Nanobody variants against a beta-hydroxyacyl-ACP dehydratase

The target was a beta-hydroxyacyl-ACP dehydratase from an unclassified Spirochaetota bacterium, possibly just one domain of it.

Target sequence: MNELWHFLKNLTETDAHGISAETRLETGSLWFDGHFPGSPILPGIAQIAIVSDVLKEHAKRNSRDIAISGISRVRFRQFVRPGDTLQVTVTPDKHDPSVYKFRVLCNGQIACNGLMATAPRTRS

Starting nanobody, numbered sequentially rather than by an antibody scheme: QVQLVESGGGLVQAGGSLRLSCAASGSIASAKAVGWYRQAPGKQRELVAAILGEDAKDYADSVKGRFTLSRDNAKNTVYLQMNSLKPEDTAVYYCNVLLRRSYWGQGTQVTVSS

Predicted complex (target, then binder):
């Protein structure tokens, strides 16, 4: 099955402390559906969901399973439209590495930023 | 296809409360995110409150402490409890559910009189 979240590209560690990834929002993406005729705009919660997928995919590649335990201080700076390329960077907090400062850049400019907290999933 | 229907809007005096509901025609249990947006006349639509995944929530600064977002997966419904309402909260409120596709409701008007 072709899921839009699996189109992350260049998922890399930027140094021992950060994670970077990119995604291009295809003009046919169903996340633009139904709103706003004549002016399609990515919902803000979709940007937050993309950030969570970056963290989860990085964890998965490192044989870890994580849950998102919190989000906070989320600010949206500009609209994201079909065809835009998003660059997501996350940087762990110096004092609590389970908390990440995230930024979503749209064509080089900040579209969204905030904090996202993670927790390990317990094995059953 | 999921259809979303908002309800619970209306006219209320400043300081009052309203509870908005967003009823989905199908399951929202696996939604990546759910949220409420609002659009005041002449302004851009803004995210008011969101749940990411199961229960990670955040709120716009302007409503923090006054609004509470919740959902009931058994009823496929998302709620926004709005307390201590201010005239600045006057807007059309829209429900959004993110599954494989983004779904929006038609909106419900909230008017807060001074």
């Amino acid at each position: 099955m072709n899921e839009l979240w699996h189109f992350l590209k260049n998922l890399t560690e930027t140094d021992a402390h950060g994670i970077s990834a990119e995604t291009r929002l295809e003009t046919g993406s169903l996340w633009f559906d139904g709103h706003f005729p004549g002016s399609p705009i990515l919902p803000g919660i979709a940007q937050i969901a993309i950030v969570s997928d970056v963290l989860k995919e990085h964890a998965k590649r490192n044989s870890r399973d994580i849950a998102i335990s919190g989000i906070s201080r989320v600010r949206f700076r500009q609209f994201v439209r079909p065809g835009d390329t998003l660059q997501v960077t996350v940087t762990p907090d110096k004092h609590d590495p389970s908390v990440y400062k995230f930024r979503v850049l749209c064509n080089g400019q900040i579209a969204c930023n905030g904090l996202m907290a993670t927790a390990p999933r317990t094995r059953s | 296809q999921v259809q979303l229907v908002e309800s619970g809007g209306g006219l209320v005096q400043a300081g009052g409360s309203l509870r908005l509901s967003c009823a989905a025609s199908g399951s929202i249990a696996s939604a990546k995110a759910v949220g409420w947006y609002r659009q005041a006349p002449g302004k851009q639509r803004e995210l008011v409150a969101a749940i990411l995944g199961e229960d990670a929530k955040d709120y716009a600064d302007s409503v923090k402490g006054r609004f509470t977002l919740s959902r009931d997966n058994a009823k496929n419904t998302v709620y926004l409890q709005m307390n201590s309402l201010k005239p600045e909260d006057t807007a059309v409120y829209y429900c959004n559910v993110l599954l494989r596709r983004s779904y929006w409701g038609q909106g419900t008007q909230v008017t807060v009189s001074s």

All structures and binding changes described here were computational predictions, with nothing measured at the bench.

1. N96S+L98E, both in CDR3, was predicted to bind far more weakly than the starting design, which stayed as the baseline. The binder's N96 had rested against target I45, and its L98 against target W31, I45 and A46. The variant could not be placed reliably, so its contacts were unknown. A charged glutamate was probably a poor match for that nonpolar patch, although this pair could not separate the two edits.

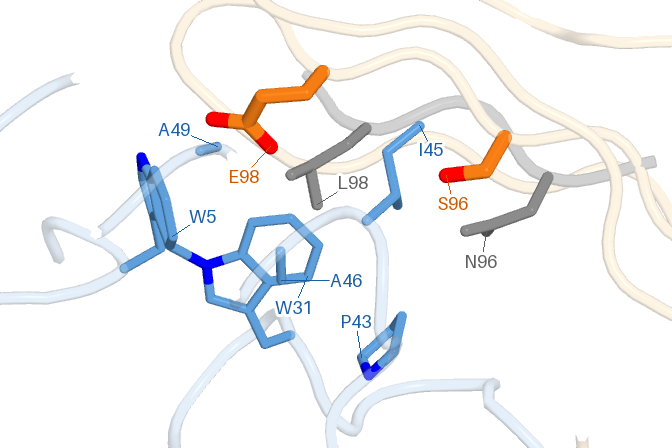
N96S+L98E near target W31, I45 and A46, with old side chains in gray, new ones in orange and target residues in blue. Only one of the repeated predictions is pictured each time, with dashes for its possible hydrogen bonds; the discussion ignores those that don't recur across predictions.

2. S102T, in CDR3, was predicted to be tolerated, with no real change, and was not kept. The serine had packed against target W31 and made a backbone-to-backbone hydrogen bond with target L30. Threonine, which adds only a methyl group, still touched W31, but the L30 bond disappeared, as did one from the binder's L99 backbone to W31. Neither bond seemed essential.

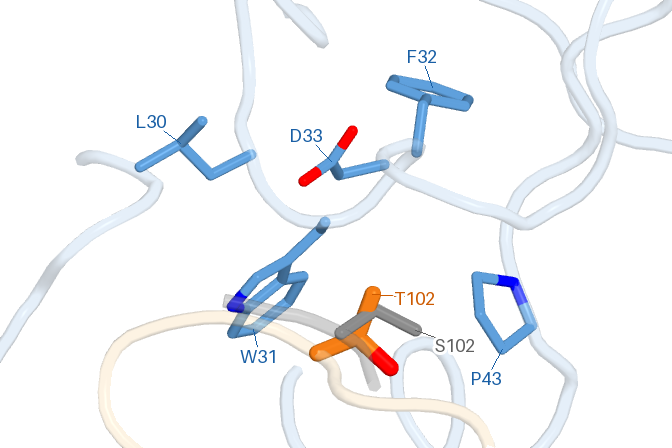
S102T beside target L30, W31 and P43.

3. With K32Y in CDR1, the modelled interaction got weaker, and the baseline stood. Lysine had done two jobs, lying against target W5 and W31 while its charged tip formed a salt bridge with target D53. The tyrosine variant had no trustworthy pose. A stiff, neutral ring may have been a poor substitute for a slender, flexible chain, even beside aromatic residues.

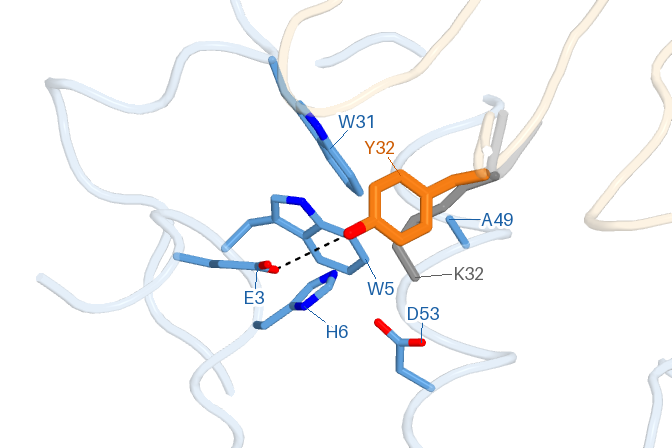
K32Y with target W5, W31 and D53.

4. L99D, in CDR3, left predicted binding about the same and was not carried forward. The binder's L99 had hydrogen bonded to target W31 through its backbone, and aspartate did likewise, which probably explains why such a different side chain was accepted. Over in CDR2, the binder's L52, A56 and D58 lost touch with target M116, G70 and S72, respectively, at no evident net cost.

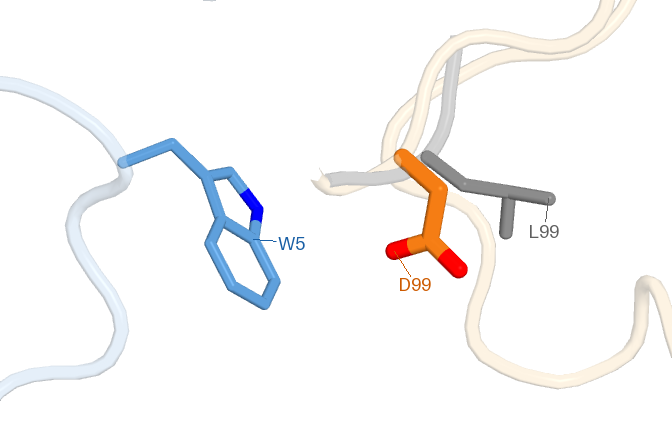
L99D near target W5.

5. A56L, in CDR2, was expected to be a much weaker binder and was dropped. The alanine had sat against I68, G70 and I71 on a target strand, and with leucine no dependable arrangement of the complex emerged. Glycine has no side chain and lets a partner come very close to the backbone, so the likely trouble was that a methyl group fitted here and something larger did not.

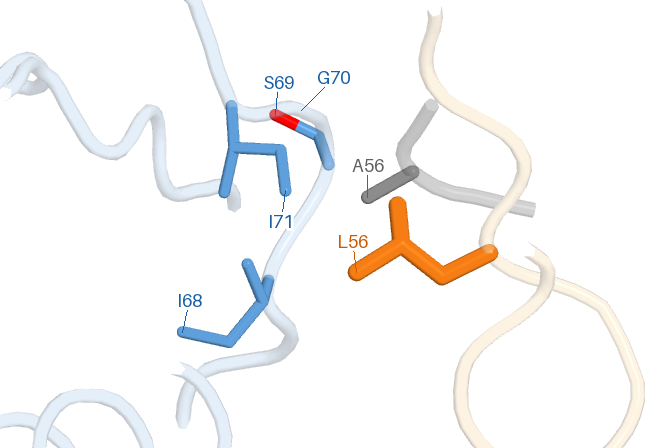
A56L against the target stretch from I68 to I71.

6. V34M, in CDR1, was predicted to bind more tightly and became the baseline. Both valine and methionine only grazed target I45, so the contacts did not explain the gain. This position usually points into a nanobody's core, and an indirect effect on how the loop sat was possible but not demonstrated.

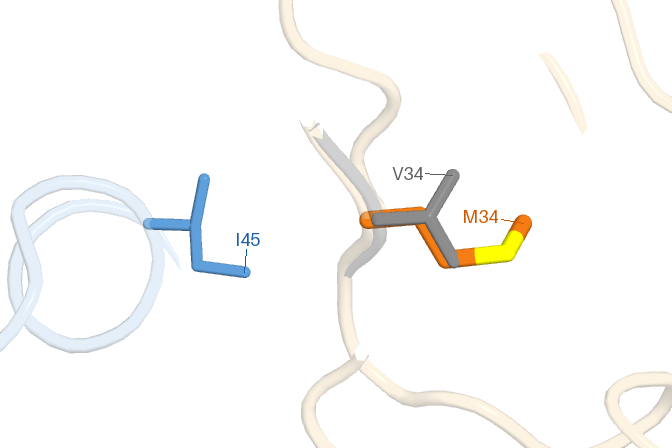
V34M near target I45.

7. K32R+S102N, spanning CDR1 and CDR3, was predicted to be damaging relative to the V34M baseline, and neither edit was kept. Arginine preserved the salt bridge with target D53 and hydrogen bonded to the backbone of target A49, but lost the lysine's packing against W5, W31 and A49. Asparagine retained the serine's contacts with target L30 and W31 and added hydrogen bonds to the backbone of W31 and D33.

The extra polar contacts therefore brought no net predicted benefit. Losing lysine's snug fit would be consistent with K32Y too, but S102N could not be ruled out as the cause.

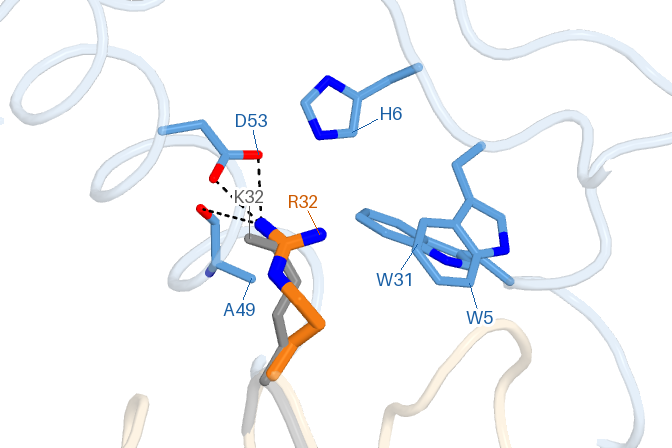
K32R among target W5, W31, A49 and D53.

8. For A56L+R101I, the modelled interaction became much weaker, so the baseline was unchanged. The binder's A56 had lain against target I68, G70 and I71, while R101 in CDR3 had touched target L30 and paired with target D33. No credible pose was found for the variant. Isoleucine cannot make that salt bridge, but A56L had already caused a large predicted loss alone, so little could be concluded about position 101.

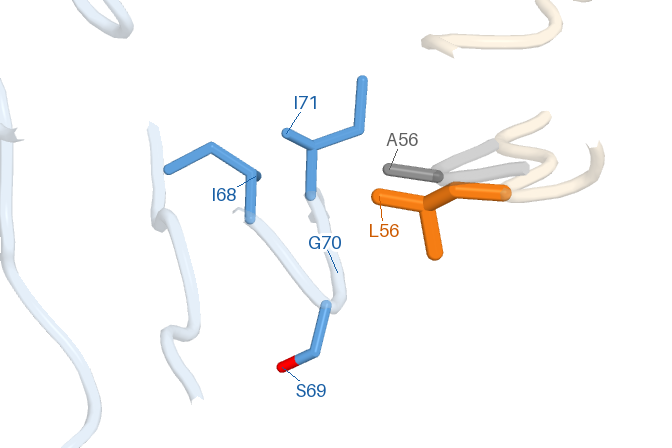
A56L beside target I68, S69, G70 and I71.

9. R100K+S102T, both in CDR3, was expected to be a stronger binder, and both edits joined V34M in the baseline. Position 100 stayed peripheral: arginine had brushed target E3, L30 and W31, and lysine brushed L4 and W31. Threonine traded the serine's backbone bond with target L30 for a hydrogen bond to the backbone of W31, kept the W31 packing and also reached target P43. Meanwhile, the binder's K32 slipped off W31.

Threonine's extra methyl may have helped fill the space by P43. However, S102T alone had made no difference in the starting design, and R100K was never tried alone, so the credit belonged to the pair.

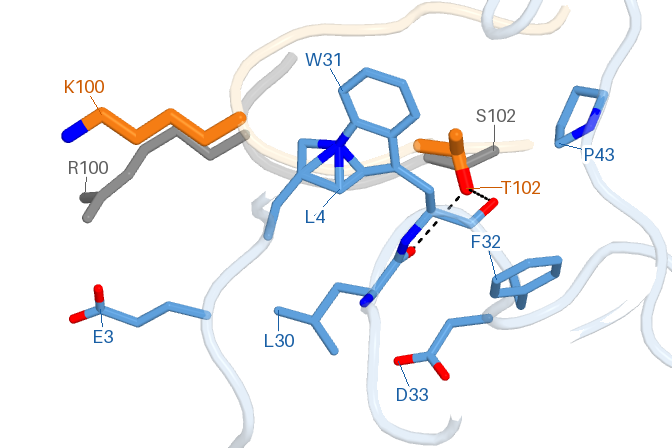
R100K+S102T with target L4, L30, W31 and P43.

10. M34I made no appreciable difference to predicted binding, and methionine stayed. Isoleucine, like methionine, had only a glancing contact with target I45. Both are hydrophobic and a little larger than the original valine, so modest extra bulk may have mattered more at this CDR1 position than exact shape.

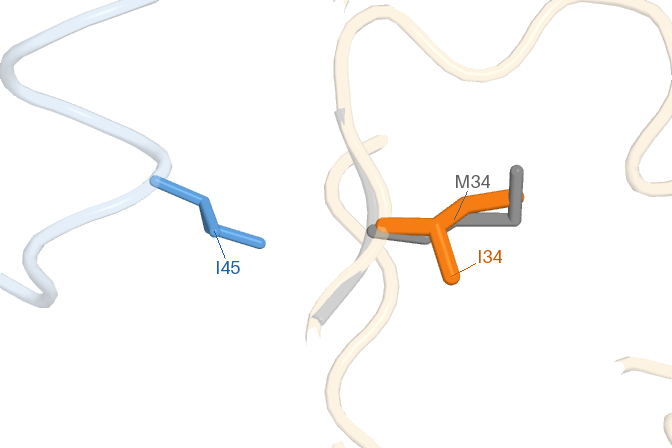
M34I next to target I45.

11. G35Y, at the end of CDR1, was predicted to be severely damaging and was discarded. The glycine had been only just in contact with target I45, and the tyrosine variant gave no reliable complex. The binder's A33, Y37, L47 and N96 had gathered around I45 in the starting design, so the absence of a side chain at 35 may have left the room that I45 needed.

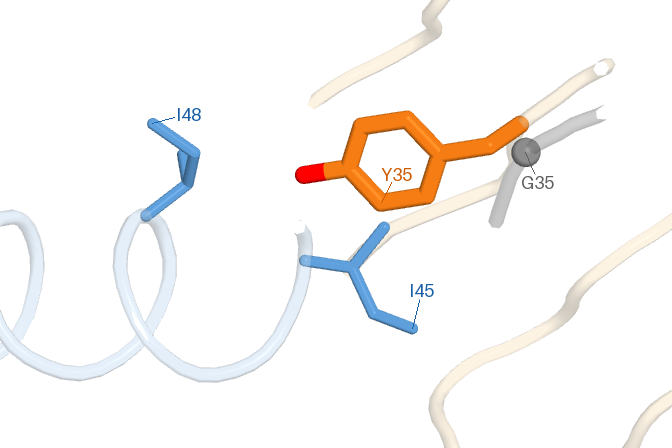
G35Y near target I45 and I48.

12. M34L+A56M was predicted to bind much more weakly, and the baseline held. The binder's M34 had scarcely reached target I45, whereas its A56 had packed against target G70 and I71. The new pose was too uncertain to read. Given the A56L result, crowding at 56 was the likelier cause, even with a flexible methionine, but M34L was not tested separately.

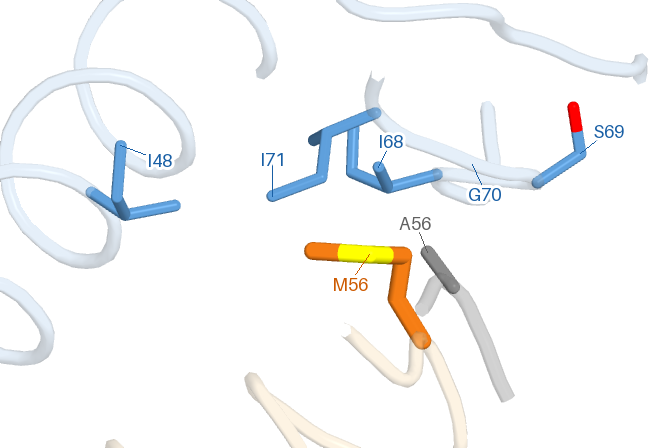
A56M with target I48, I68, G70 and I71.

13. L98I, in CDR3, made the modelled interaction far weaker and was not adopted. Leucine had packed against target W31, I45 and A46. Isoleucine kept I45 and A46 but touched W5 in place of W31. The two side chains are equally large and similarly hydrophobic, which pointed to shape: isoleucine branches right next to the backbone, while leucine branches one carbon further out.

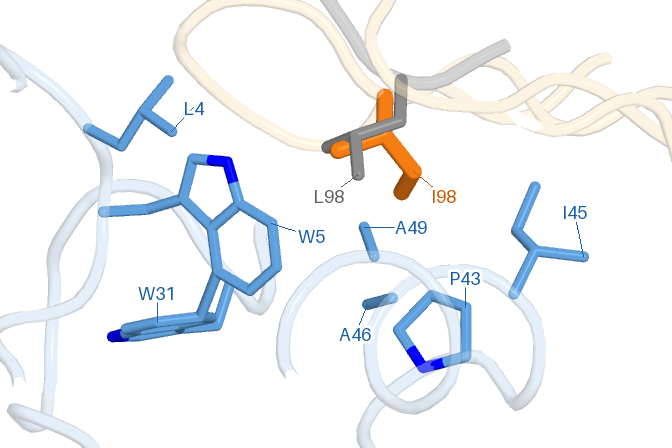
L98I among target W5, W31, I45 and A46.

14. L98E, this time alone, was expected to be a far weaker binder and was set aside. Leucine's contacts with target W31, I45 and A46 gave way to a complex that could not be modelled with confidence. Burying a carboxylate among nonpolar groups costs it its surrounding water, a plausible penalty here. This edit was enough for a large predicted loss without N96S, whose own effect remained unknown.

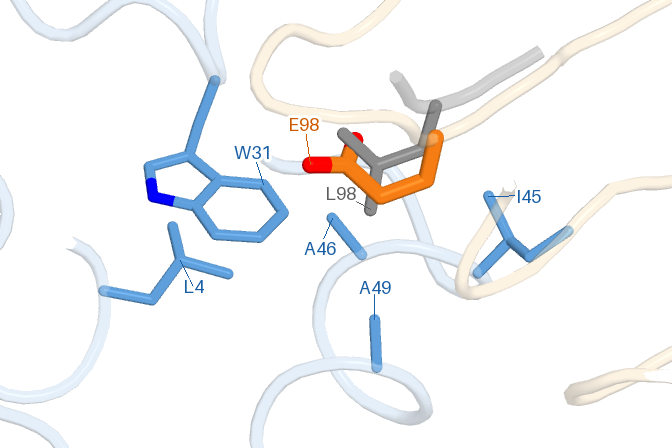
L98E facing target W31, I45 and A46.

15. L98V was predicted to be highly damaging, so leucine remained. Valine touched the same target residues, W31, I45 and A46. Elsewhere, the binder's K100 gained contact with target E3, and its framework D61 lost a salt bridge with target R75. These shifts did not obviously account for so large a drop. Valine is shorter than leucine and branches early like isoleucine, so it may have met the same neighbours while fitting them less well.

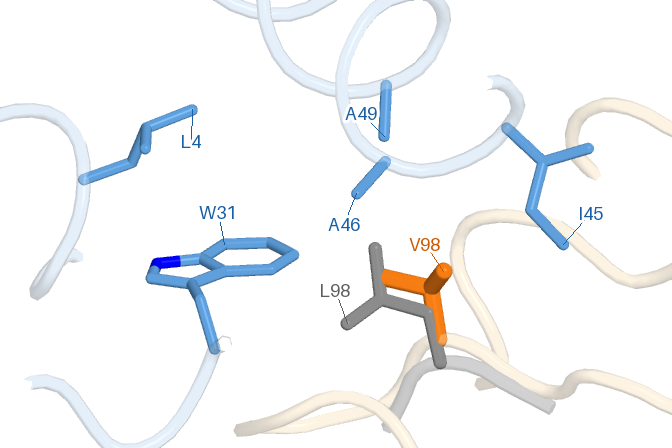
L98V with target L4, W31, I45 and A46.

16. With A56W, predicted binding was much weaker, and the alanine was retained. Its methyl group had been tucked against target G70 and I71, while the tryptophan variant found no convincing pose. Together with the leucine and methionine variants, this suggested that CDR2 ran too close to the target strand here to accept a large side chain.

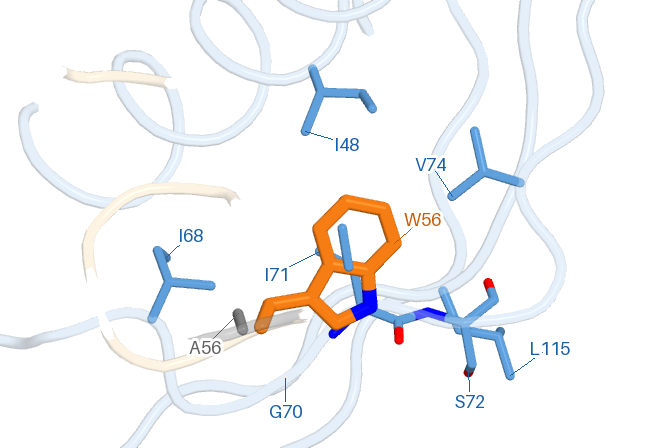
A56W, laid onto the earlier design's pose, with target I68, G70, I71 and V74.

17. L52T, in CDR2, was predicted to be advantageous and became the baseline. The binder's leucine had packed broadly against target I48, A49, S52, I68, I71 and M116, and threonine kept only I71. In exchange, the binder's nearby E54 formed a salt bridge with target K56, packed against target A67 and hydrogen bonded to the backbone of target I68. The smaller residue may have let the loop settle so that E54 could engage, apparently outweighing the lost hydrophobic contact.

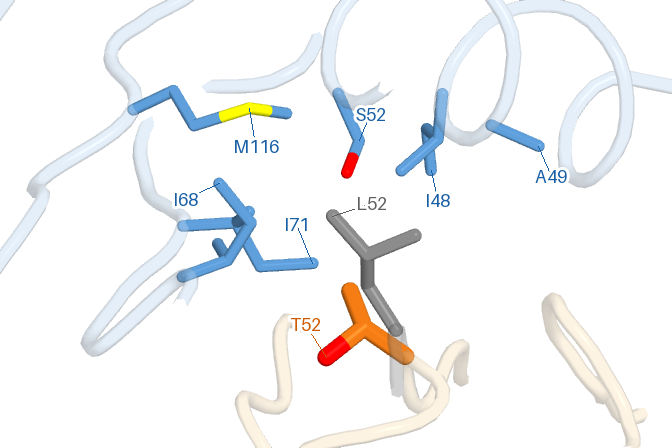
L52T with target I48, A49, S52, I68, I71 and M116.

The best design overall carried V34M+L52T+R100K+S102T. It was predicted to bind far more tightly than the starting nanobody, although confidence in its modelled interface was only moderate.

Final sequence: QVQLVESGGGLVQAGGSLRLSCAASGSIASAKAMGWYRQAPGKQRELVAAITGEDAKDYADSVKGRFTLSRDNAKNTVYLQMNSLKPEDTAVYYCNVLLKRTYWGQGTQVTVSS

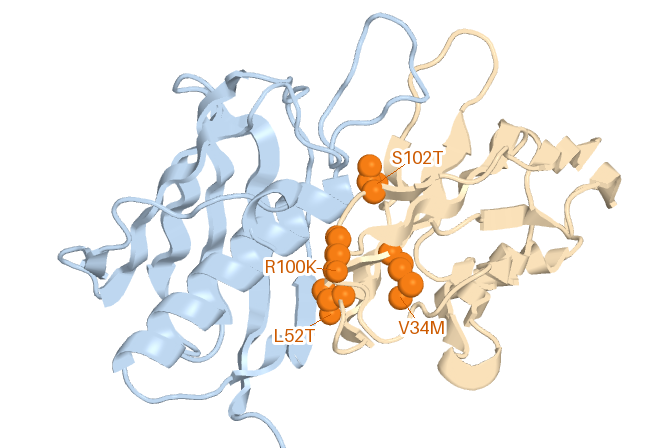
The final complex, with the target in pale blue, the binder in pale orange and the side chains that differ from the start as orange spheres.

For this target, the predictions favored a close fit around W31, I45 and A46. Binder position 98 needed leucine, with charge and both early-branching hydrophobic replacements disfavored. Glycine at 35 was much preferred to tyrosine, and lysine at 32, beside target W5, was the best of the residues tried there. Methionine or isoleucine suited 34, and the K100 and T102 pair suited CDR3, while 99 accepted either leucine or aspartate.

Along the target stretch from A67 to V74, the predictions favored small CDR2 residues: alanine at 56 and threonine at 52. These accompanied E54, which in the final model paired with target K56 and R121, and D58, which hydrogen bonded to the backbone of target R73 and V74. Neither acidic residue was edited, so their value was inferred from contacts alone. The same went for the framework, where the binder's Y37 and L47 met target G44 and I45, D61 paired with target R75, and W104 lay against target H35 and P43.

The main things the predictions argued against were bulk at binder positions 35 and 56, any of the tested replacements for L98, and assuming that more contacts meant a better design.